# A nanobody against Sulfuricurvum protein-glutamate methylesterase

This site on the Sulfuricurvum protein-glutamate methylesterase posed a mixed chemical problem. Its helices presented phenylalanines and prolines for a binder to cover, while nearby loops offered polar groups that would need hydrogen-bond partners if buried.

Target sequence: MNISSLILIGASTGGPGRIYSILSALESHFVGSVVIAQHMSAPFIPSFINQLQSIVSLPIISVNEPQKIKRAHIYVCSVTSELVLKGGEVWIEPMEEGDYPYNPQIDRLFASASSLPASMRRLGIILTGIGDDGALGALSLYESGGECLFESEESSIVYGMPRRAKELVSNAHVAGIVEIIERIKDFGGCRV

Starting nanobody: QVQLVESGGGLVQPGGSLRLSCAASGFIDSDDGIGWFRQDPGKEREFVAALFLEFGWEAYADSVKGRFTISRDNAKNTLYLQMNNPKPEDTAVYYCARWSEGYNILSTEKDDYWGQGTQVTVSS

Predicted structure:
């Protein structure tokens, strides 16, 4: 297994700006694995990835087919996707879904991380957005020993999703985007 | 209340160019999406291009990427679709649309607005 830290980011309304800020701050020594579920219709995701790739040196991979999770890689869910352990390796796989109103579902991504080995450090981050997608998934992740971090009201464009997540995971840390960026860098940085 | 009026459709030869316009009246929120869709009779509407106002991002369907360009004149509240090198399969009724929830368009949303459409025919 080539990875030891996994960072999950869920966002909706206002999320692209937050994700831009996060990724633009990642430096060449960052070795974390990042998986992003931004509420966005699938046809828009290739352009979103193109914009993000222009400001970050780490490769960004669109998840539209099964992908092995690698160190120092960023994965953007094109459709609802779940993490799975296969032969000791972490994979991310697109899932079948019917008439689901949100793409990609954040709950399913976060909940799927709860079944990964306890030795894998996992950080689930819920950013600005309307609704409550991700709150139940964050609870599953937290109960499995993962860490959670939710955007503060003062930092959020829309304080819906992070508020709902905080209501379910009341002990999770709450922070503004500047501190969230610092925590991501510490979590996925190369420590000696 | 938002009204959208398309213009600029017509007959174009393959390899030529055509520019569609969409004049918007009413307020368009910075977190809205605006863009172009197209439809052949008896088929579902197909995404063509979108502009996301919050950061000025552009999105394109794979079938038109590199050939079509979306743009906006903020002063006139007008959206454009520049269609370069059109192909016969680009023949369709083109619709301008505005939707709430910017990056997550659902064609059945109450707050979505659509124009009446303009026909583009690319001669074969």
């Amino acid at each position: 297994m080539n990875i030891s830290s996994l960072i999950l980011i869920g966002a909706s309304t206002g999320g692209p700006g937050r994700i831009y800020s996060i990724l633009s701050a990642l430096e060449s020594h960052f070795v974390g694995s990042v998986v992003i579920a931004q509420h966005m219709s699938a046809p828009f995701i290739p352009s979103f990835i193109n914009q993000l790739q222009s400001i970050v040196s780490l490769p960004i991979i669109s998840v539209n087919e099964p992908q092995k999770i690698k160190r120092a890689h960023i994965y953007v869910c094109s459709v609802t996707s779940e993490l799975v352990l296969k032969g000791g390796e972490v994979w991310i796989e697109p899932m079948e879904e019917g008439d689901y109103p949100y793409n990609p579902q954040i709950d399913r991504l976060f909940a799927s991380a709860s079944s990964l080995p306890a030795s894998m450090r996992r950080l689930g981050i819920i950013l600005t957005g309307i609704g409550d997608d991700g709150a139940l998934g964050a609870l599953s992740l937290y109960e499995s020993g993962g860490e959670c971090l939710f955007e503060s009201e003062e930092s959020s464009i829309v304080y819906g999703m992070p508020r709902r997540a905080k209501e379910l995971v009341s002990n999770a840390h709450v922070a503004g985007i500047v501190e969230i960026i610092e925590r991501i860098k510490d979590f996925g940085g190369c420590r000696v | 209340q938002v009204q959208l009026v398309e213009s600029g459709g017509g007959l174009v030869q393959p390899g030529g160019s055509l520019r569609l316009s969409c004049a918007a009246s009413g307020f368009i929120d910075s977190d809205d999406g605006i863009g172009w869709f197209r439809q052949d009779p008896g088929k579902e509407r197909e995404f063509v291009a979108a502009l996301f106002l919050e950061f000025g991002w552009e999105a394109y369907a794979d079938s038109v990427k590199g050939r079509f360009t979306i743009s906006r004149d903020n002063a006139k509240n007008t959206l454009y679709l520049q269609m370069n090198n059109p192909k016969p399969e680009d023949t369709a009724v083109y619709y301008c649309a505005r939707w709430s929830e910017g990056y997550n368009i659902l064609s059945t949303e109450k707050d979505d607005y659509w124009g009446q459409g303009t026909q583009v025919t690319v001669s074969s």

All structures and binding outcomes here came from computation rather than experiment. Numbering is sequential along each chain, not an antibody scheme, and residues are the binder's unless marked as the target's.

Initially, F47, A50, F52, A59, W99 and I105 surrounded target F44, and the CDR3 backbone hydrogen-bonded to target S41. Each candidate was made from the incumbent, the best design so far.

## CDR2 and the helical face

When W57V/A59N was modeled, the complex was greatly destabilized. W57 had covered target P16, F48 and Q51, and A59 had touched target F44. The candidate could not be placed reliably, so lost hydrophobic cover was only a plausible cause.

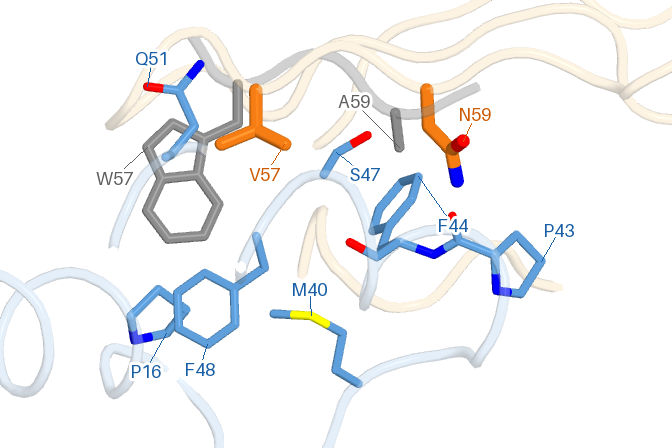
W57V/A59N near target P16, F44 and F48, with old side chains gray, new ones orange and target residues blue. Throughout, dashed lines are the polar contacts of just the one model drawn; the discussion ignores those that don't recur across predictions.

A59N/G102L merited a look because it severely impaired predicted binding. G102, in CDR3, had only grazed target F44, and the new contacts were uncertain. Suspicion fell on the recurring polar N59, although it was never tested alone.

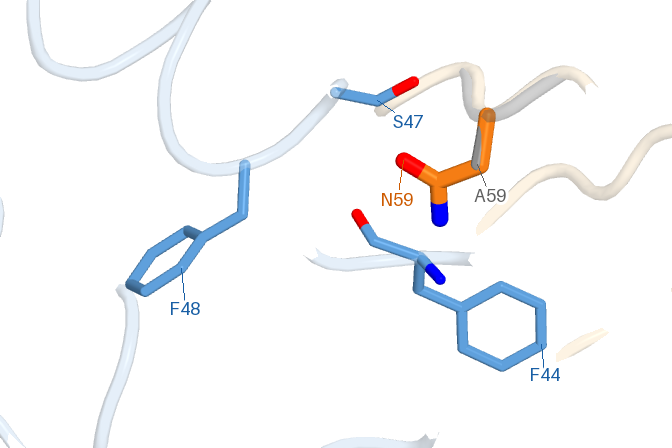
A59N, overlaid on the earlier pose, near target F44, S47 and F48.

## CDR3 and the target loops

The binder with G102D/Y103W was expected to bind about as avidly as the incumbent, which stayed. W103 kept the tyrosine's contacts with target P16, M40 and S41 and added target F44 and F48. D102 merely brushed target G14, while F55 left target P16, perhaps offsetting the gain.

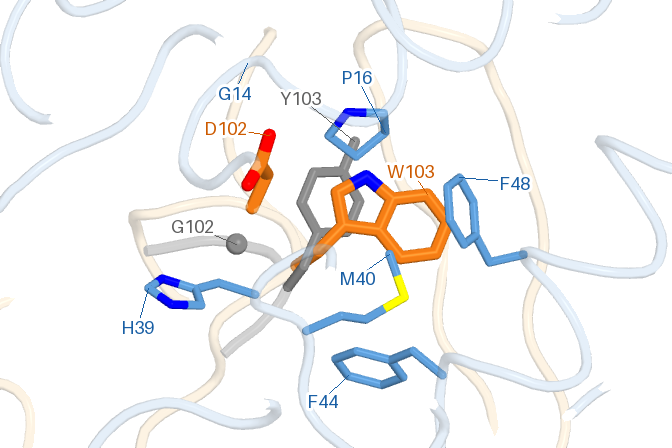
G102D/Y103W near target G14, P16, M40 and F44.

Edited by G102Y/Y103G, the binder was predicted to bind far less strongly. No dependable pose emerged. Glycine removed the ring that had lain against target P16 and M40, and a tyrosine one position earlier apparently could not substitute.

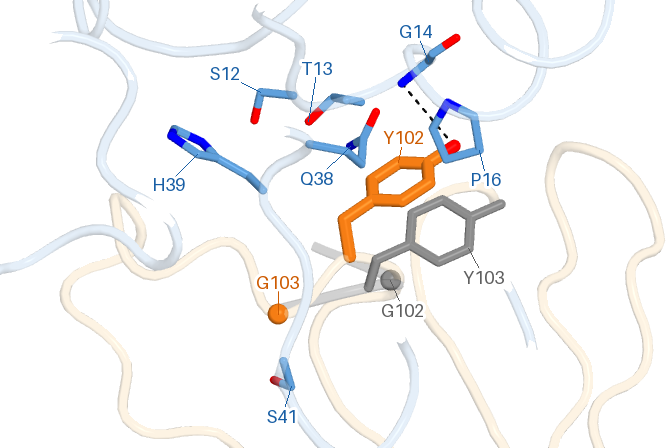
G102Y/Y103G near target T13, P16 and S41.

When N104L/L106V was modeled, the complex was stabilized, and this candidate became the incumbent. Position 104 traded a hydrogen bond to the backbone of target P101 for packing against target H39 and M40. Position 106 lost its faint touch on target P101.

The pose also shifted: W57 gained target F44 and a hydrogen bond to target Q51, and A59 reached target P43, while F47 and F55 lost contacts. Burying leucine beside methionine plausibly helped, but neither edit was isolated.

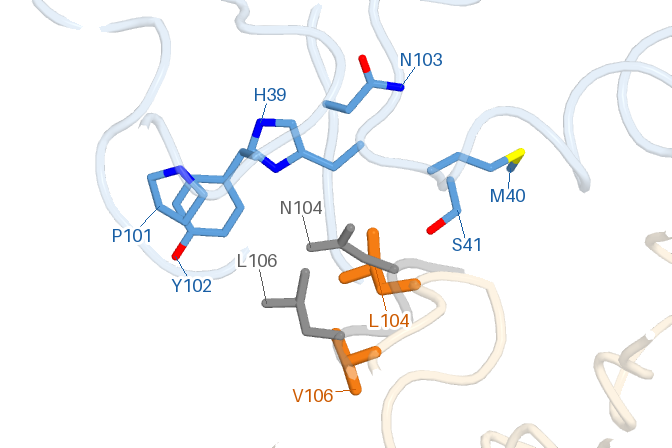
N104L/L106V near target H39, M40 and P101.

Y103M/I105N deserved attention because it sharply weakened predicted binding. Methionine kept much of the tyrosine's packing but lost target H39 and the hydrogen bonds to the backbone of target S12 and G14. N105 gave up isoleucine's cover of target P43 and F44 and its backbone bond to target S41, and the pose moved.

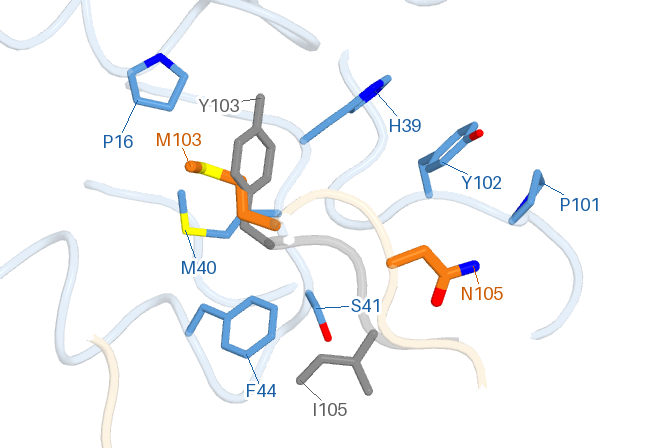
Y103M/I105N near target H39, M40, S41 and F44.

## Both loops around target M40 and F44

The binder with A50Y/W57T was expected to bind far less avidly than the incumbent. Its placement was unresolved. Tyrosine may have crowded target F44 where alanine had fitted, and threonine was probably too short to replace tryptophan's broad contact with the helical face.

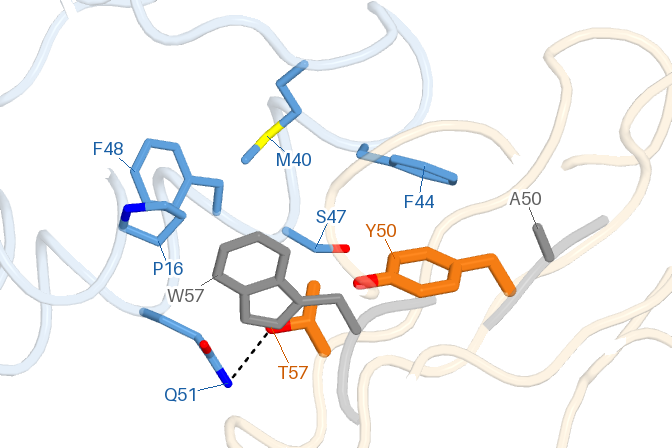
A50Y/W57T near target P16, F44, F48 and Q51.

With F52L/L104I, the binder was predicted to bind about as strongly, and the incumbent stood. L52 still met target F44, suggesting that a ring was dispensable there. I104 kept target H39 but not M40, and Y103 lost target F44, at little apparent net cost.

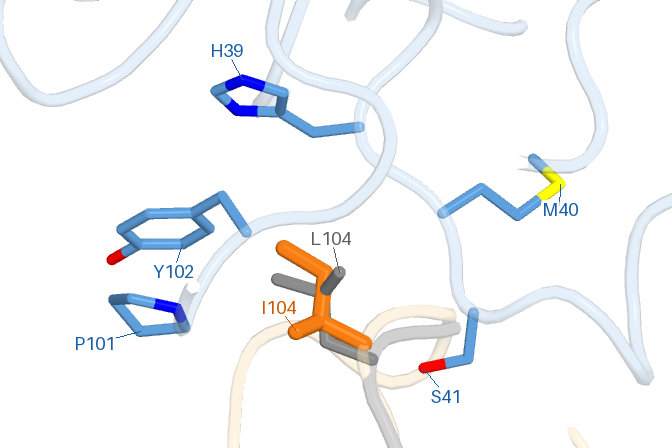
L104I near target H39 and M40.

When A50Q/Y103F was modeled, the complex was heavily destabilized. No trustworthy arrangement was found. Glutamine put a longer, polar group where alanine had met target F44, and phenylalanine lacked the hydroxyl available to the backbone of target S12 and G14. Either could have mattered.

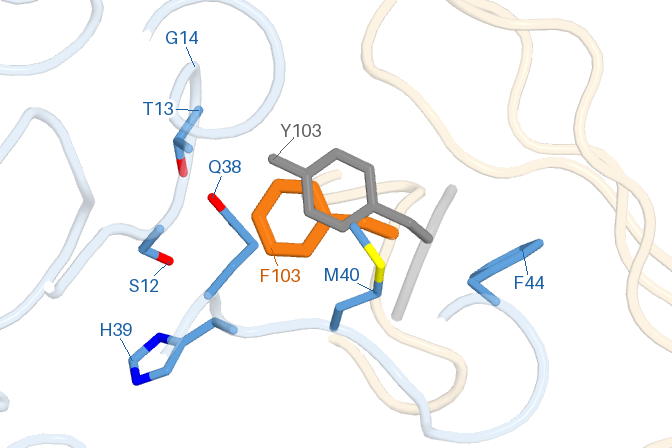
Y103F near target S12, G14, H39 and M40.

E58D/Y103T was notable because it greatly impaired predicted binding. E58 had bonded to target S47 through its backbone, which aspartate could in principle also do. Losing the ring against target P16, H39, M40 and F44 seemed the likelier cause, though no reliable pose confirmed it.

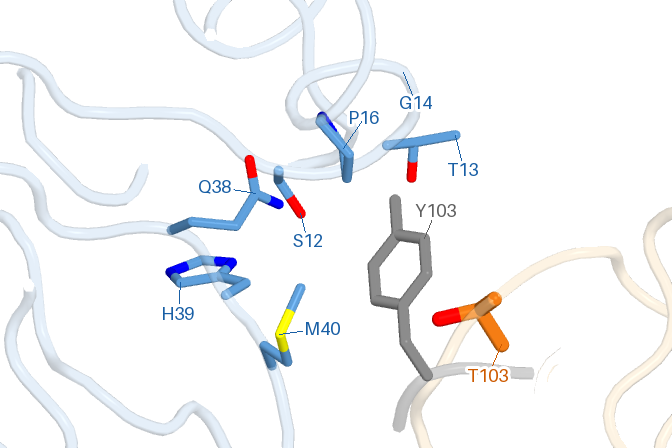
Y103T, overlaid on the earlier pose, near target P16, H39 and M40.

The binder with Y103F/I105K was expected to bind roughly as avidly as the incumbent and was not carried forward. F103 lost the bonds to target S12 and G14 but held target P16, M40 and S41. K105 left isoleucine's patch to lie against target Y102, which also gained a hydrogen bond from binder E101. This tolerance pointed toward A50Q as the earlier liability.

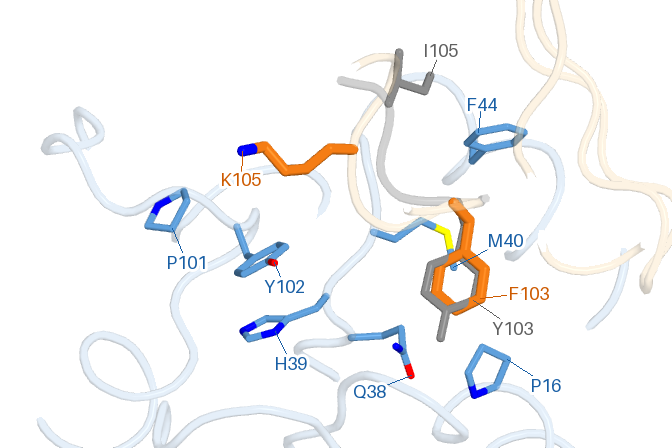
Y103F/I105K near target P16, M40 and Y102.

## CDR2 beside target Q51

Edited by W57L/E58T, the binder was predicted to bind more strongly and became the incumbent. L57 retained packing against target M40, F44, S47, F48 and Q51, giving up target P16 and the hydrogen bond to target Q51. T58 preserved the backbone bond to target S47.

F55 now settled against target P16, G17 and Y20, although CDR3 lost some contacts nearby. The smaller leucine may have made room for that ring, but a contribution from T58 could not be excluded.

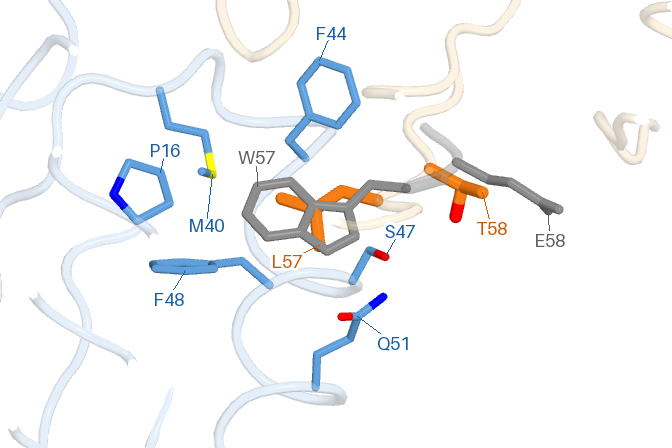
W57L/E58T near target F44, S47, F48 and Q51.

When F55L/G102P was modeled, the complex was destabilized. L55 kept target P16 and its backbone bond to target Q51 but no longer reached target G17 or Y20. P102 gained target T13, while Y103 lost a hydrogen bond there. Reduced cover and a stiffer CDR3 were both possible causes.

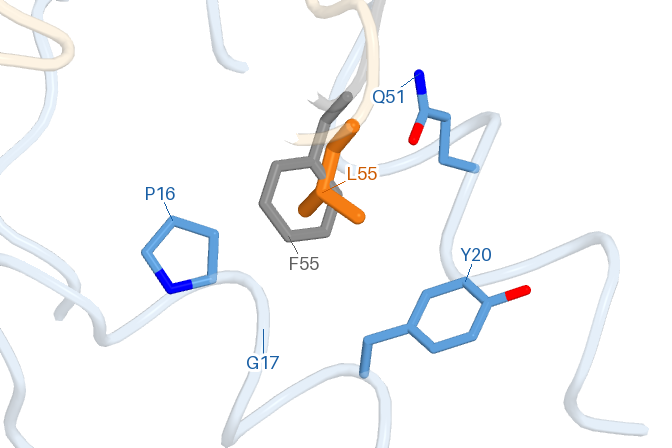
F55L near target P16, G17, Y20 and Q51.

## From the target loops back to the helices

G102R/Y103D warranted a look because it severely reduced predicted binding. R102 reached target I130, and D103 hydrogen-bonded to target S12 and T13. However, the tyrosine's packing vanished, and the bonds to target S41 moved from positions 103 and 105 to 104 and 106. The new polar contacts apparently could not repay that disruption and the cost of desolvating charges.

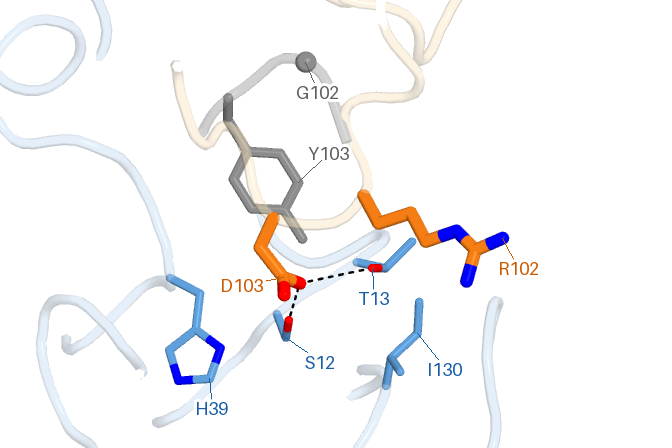
G102R/Y103D near target S12, T13 and I130, with the old binder overlaid on the new pose.

The binder with L57N/L104F was expected to bind far less avidly than the incumbent. Its geometry remained uncertain. Asparagine probably suited target M40, F44 and F48 poorly, and phenylalanine may have been too bulky for L104's place against target M40.

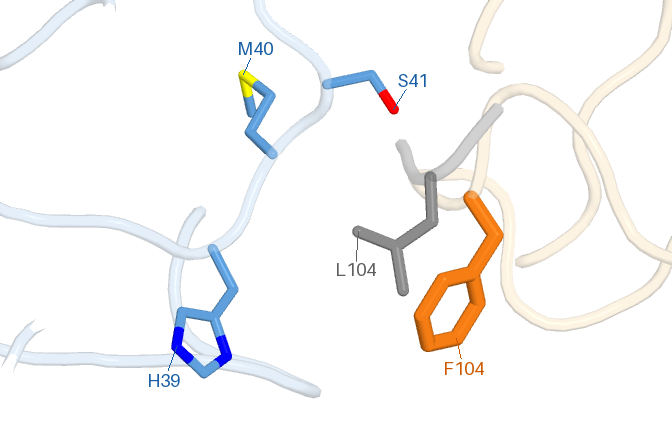
L104F, overlaid on the earlier pose, near target H39, M40 and S41.

With F55N/I105T, the binder was predicted to bind much less strongly. The model gave no firm placement. Both edits put smaller, polar groups at largely nonpolar contacts: F55 had covered target P16, G17 and Y20, and I105 had covered target P43 and F44.

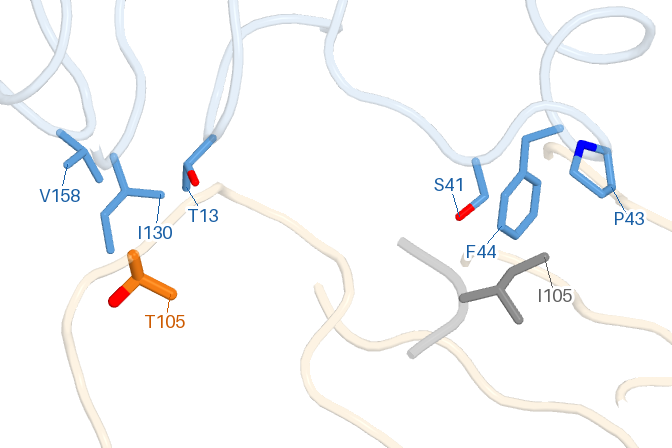
I105T, overlaid on the earlier pose, near target S41, P43 and F44.

When F55H/G102S was modeled, the complex was greatly destabilized. Histidine may have been too polar to replace phenylalanine against target P16 and Y20, or serine may have restricted CDR3. Without a credible pose, the contacts could not settle the question.

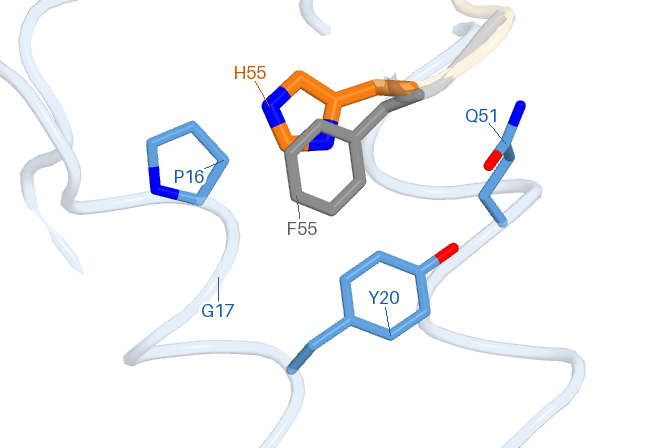
F55H, overlaid on the earlier pose, near target P16, G17 and Y20.

## The whole interface

The best design carried W57L/E58T/N104L/L106V. It was predicted to bind far better than the start, with a confidently modeled interface.

Final sequence: QVQLVESGGGLVQPGGSLRLSCAASGFIDSDDGIGWFRQDPGKEREFVAALFLEFGLTAYADSVKGRFTISRDNAKNTLYLQMNNPKPEDTAVYYCARWSEGYLIVSTEKDDYWGQGTQVTVSS

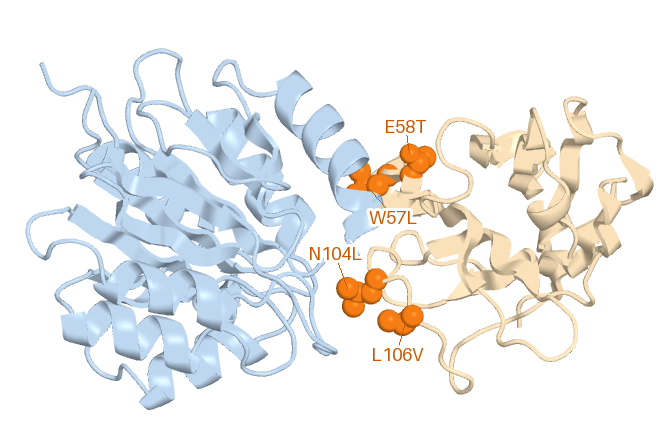
The final complex, with the target pale blue, the binder pale orange and side chains differing from the start as orange spheres.

The predictions favored nonpolar cover around target F44: alanines at 50 and 59, phenylalanine or leucine at 52, and leucine at 57. They also favored F55 against target P16, G17 and Y20, an aromatic residue at 103, and leucine or isoleucine at 104. I105 covered target P43 and F44, although lysine found another contact alongside Y103F. Backbone hydrogen bonds from 103 and 105 to target S41, 58 to target S47, and 55 to target Q51 met the site's polar needs.

With the caution that every edit came paired, the predictions argued against enlarging 50 or 59, placing polar groups at 55, shortening 57 to valine or threonine or making it asparagine, and removing the ring at 103.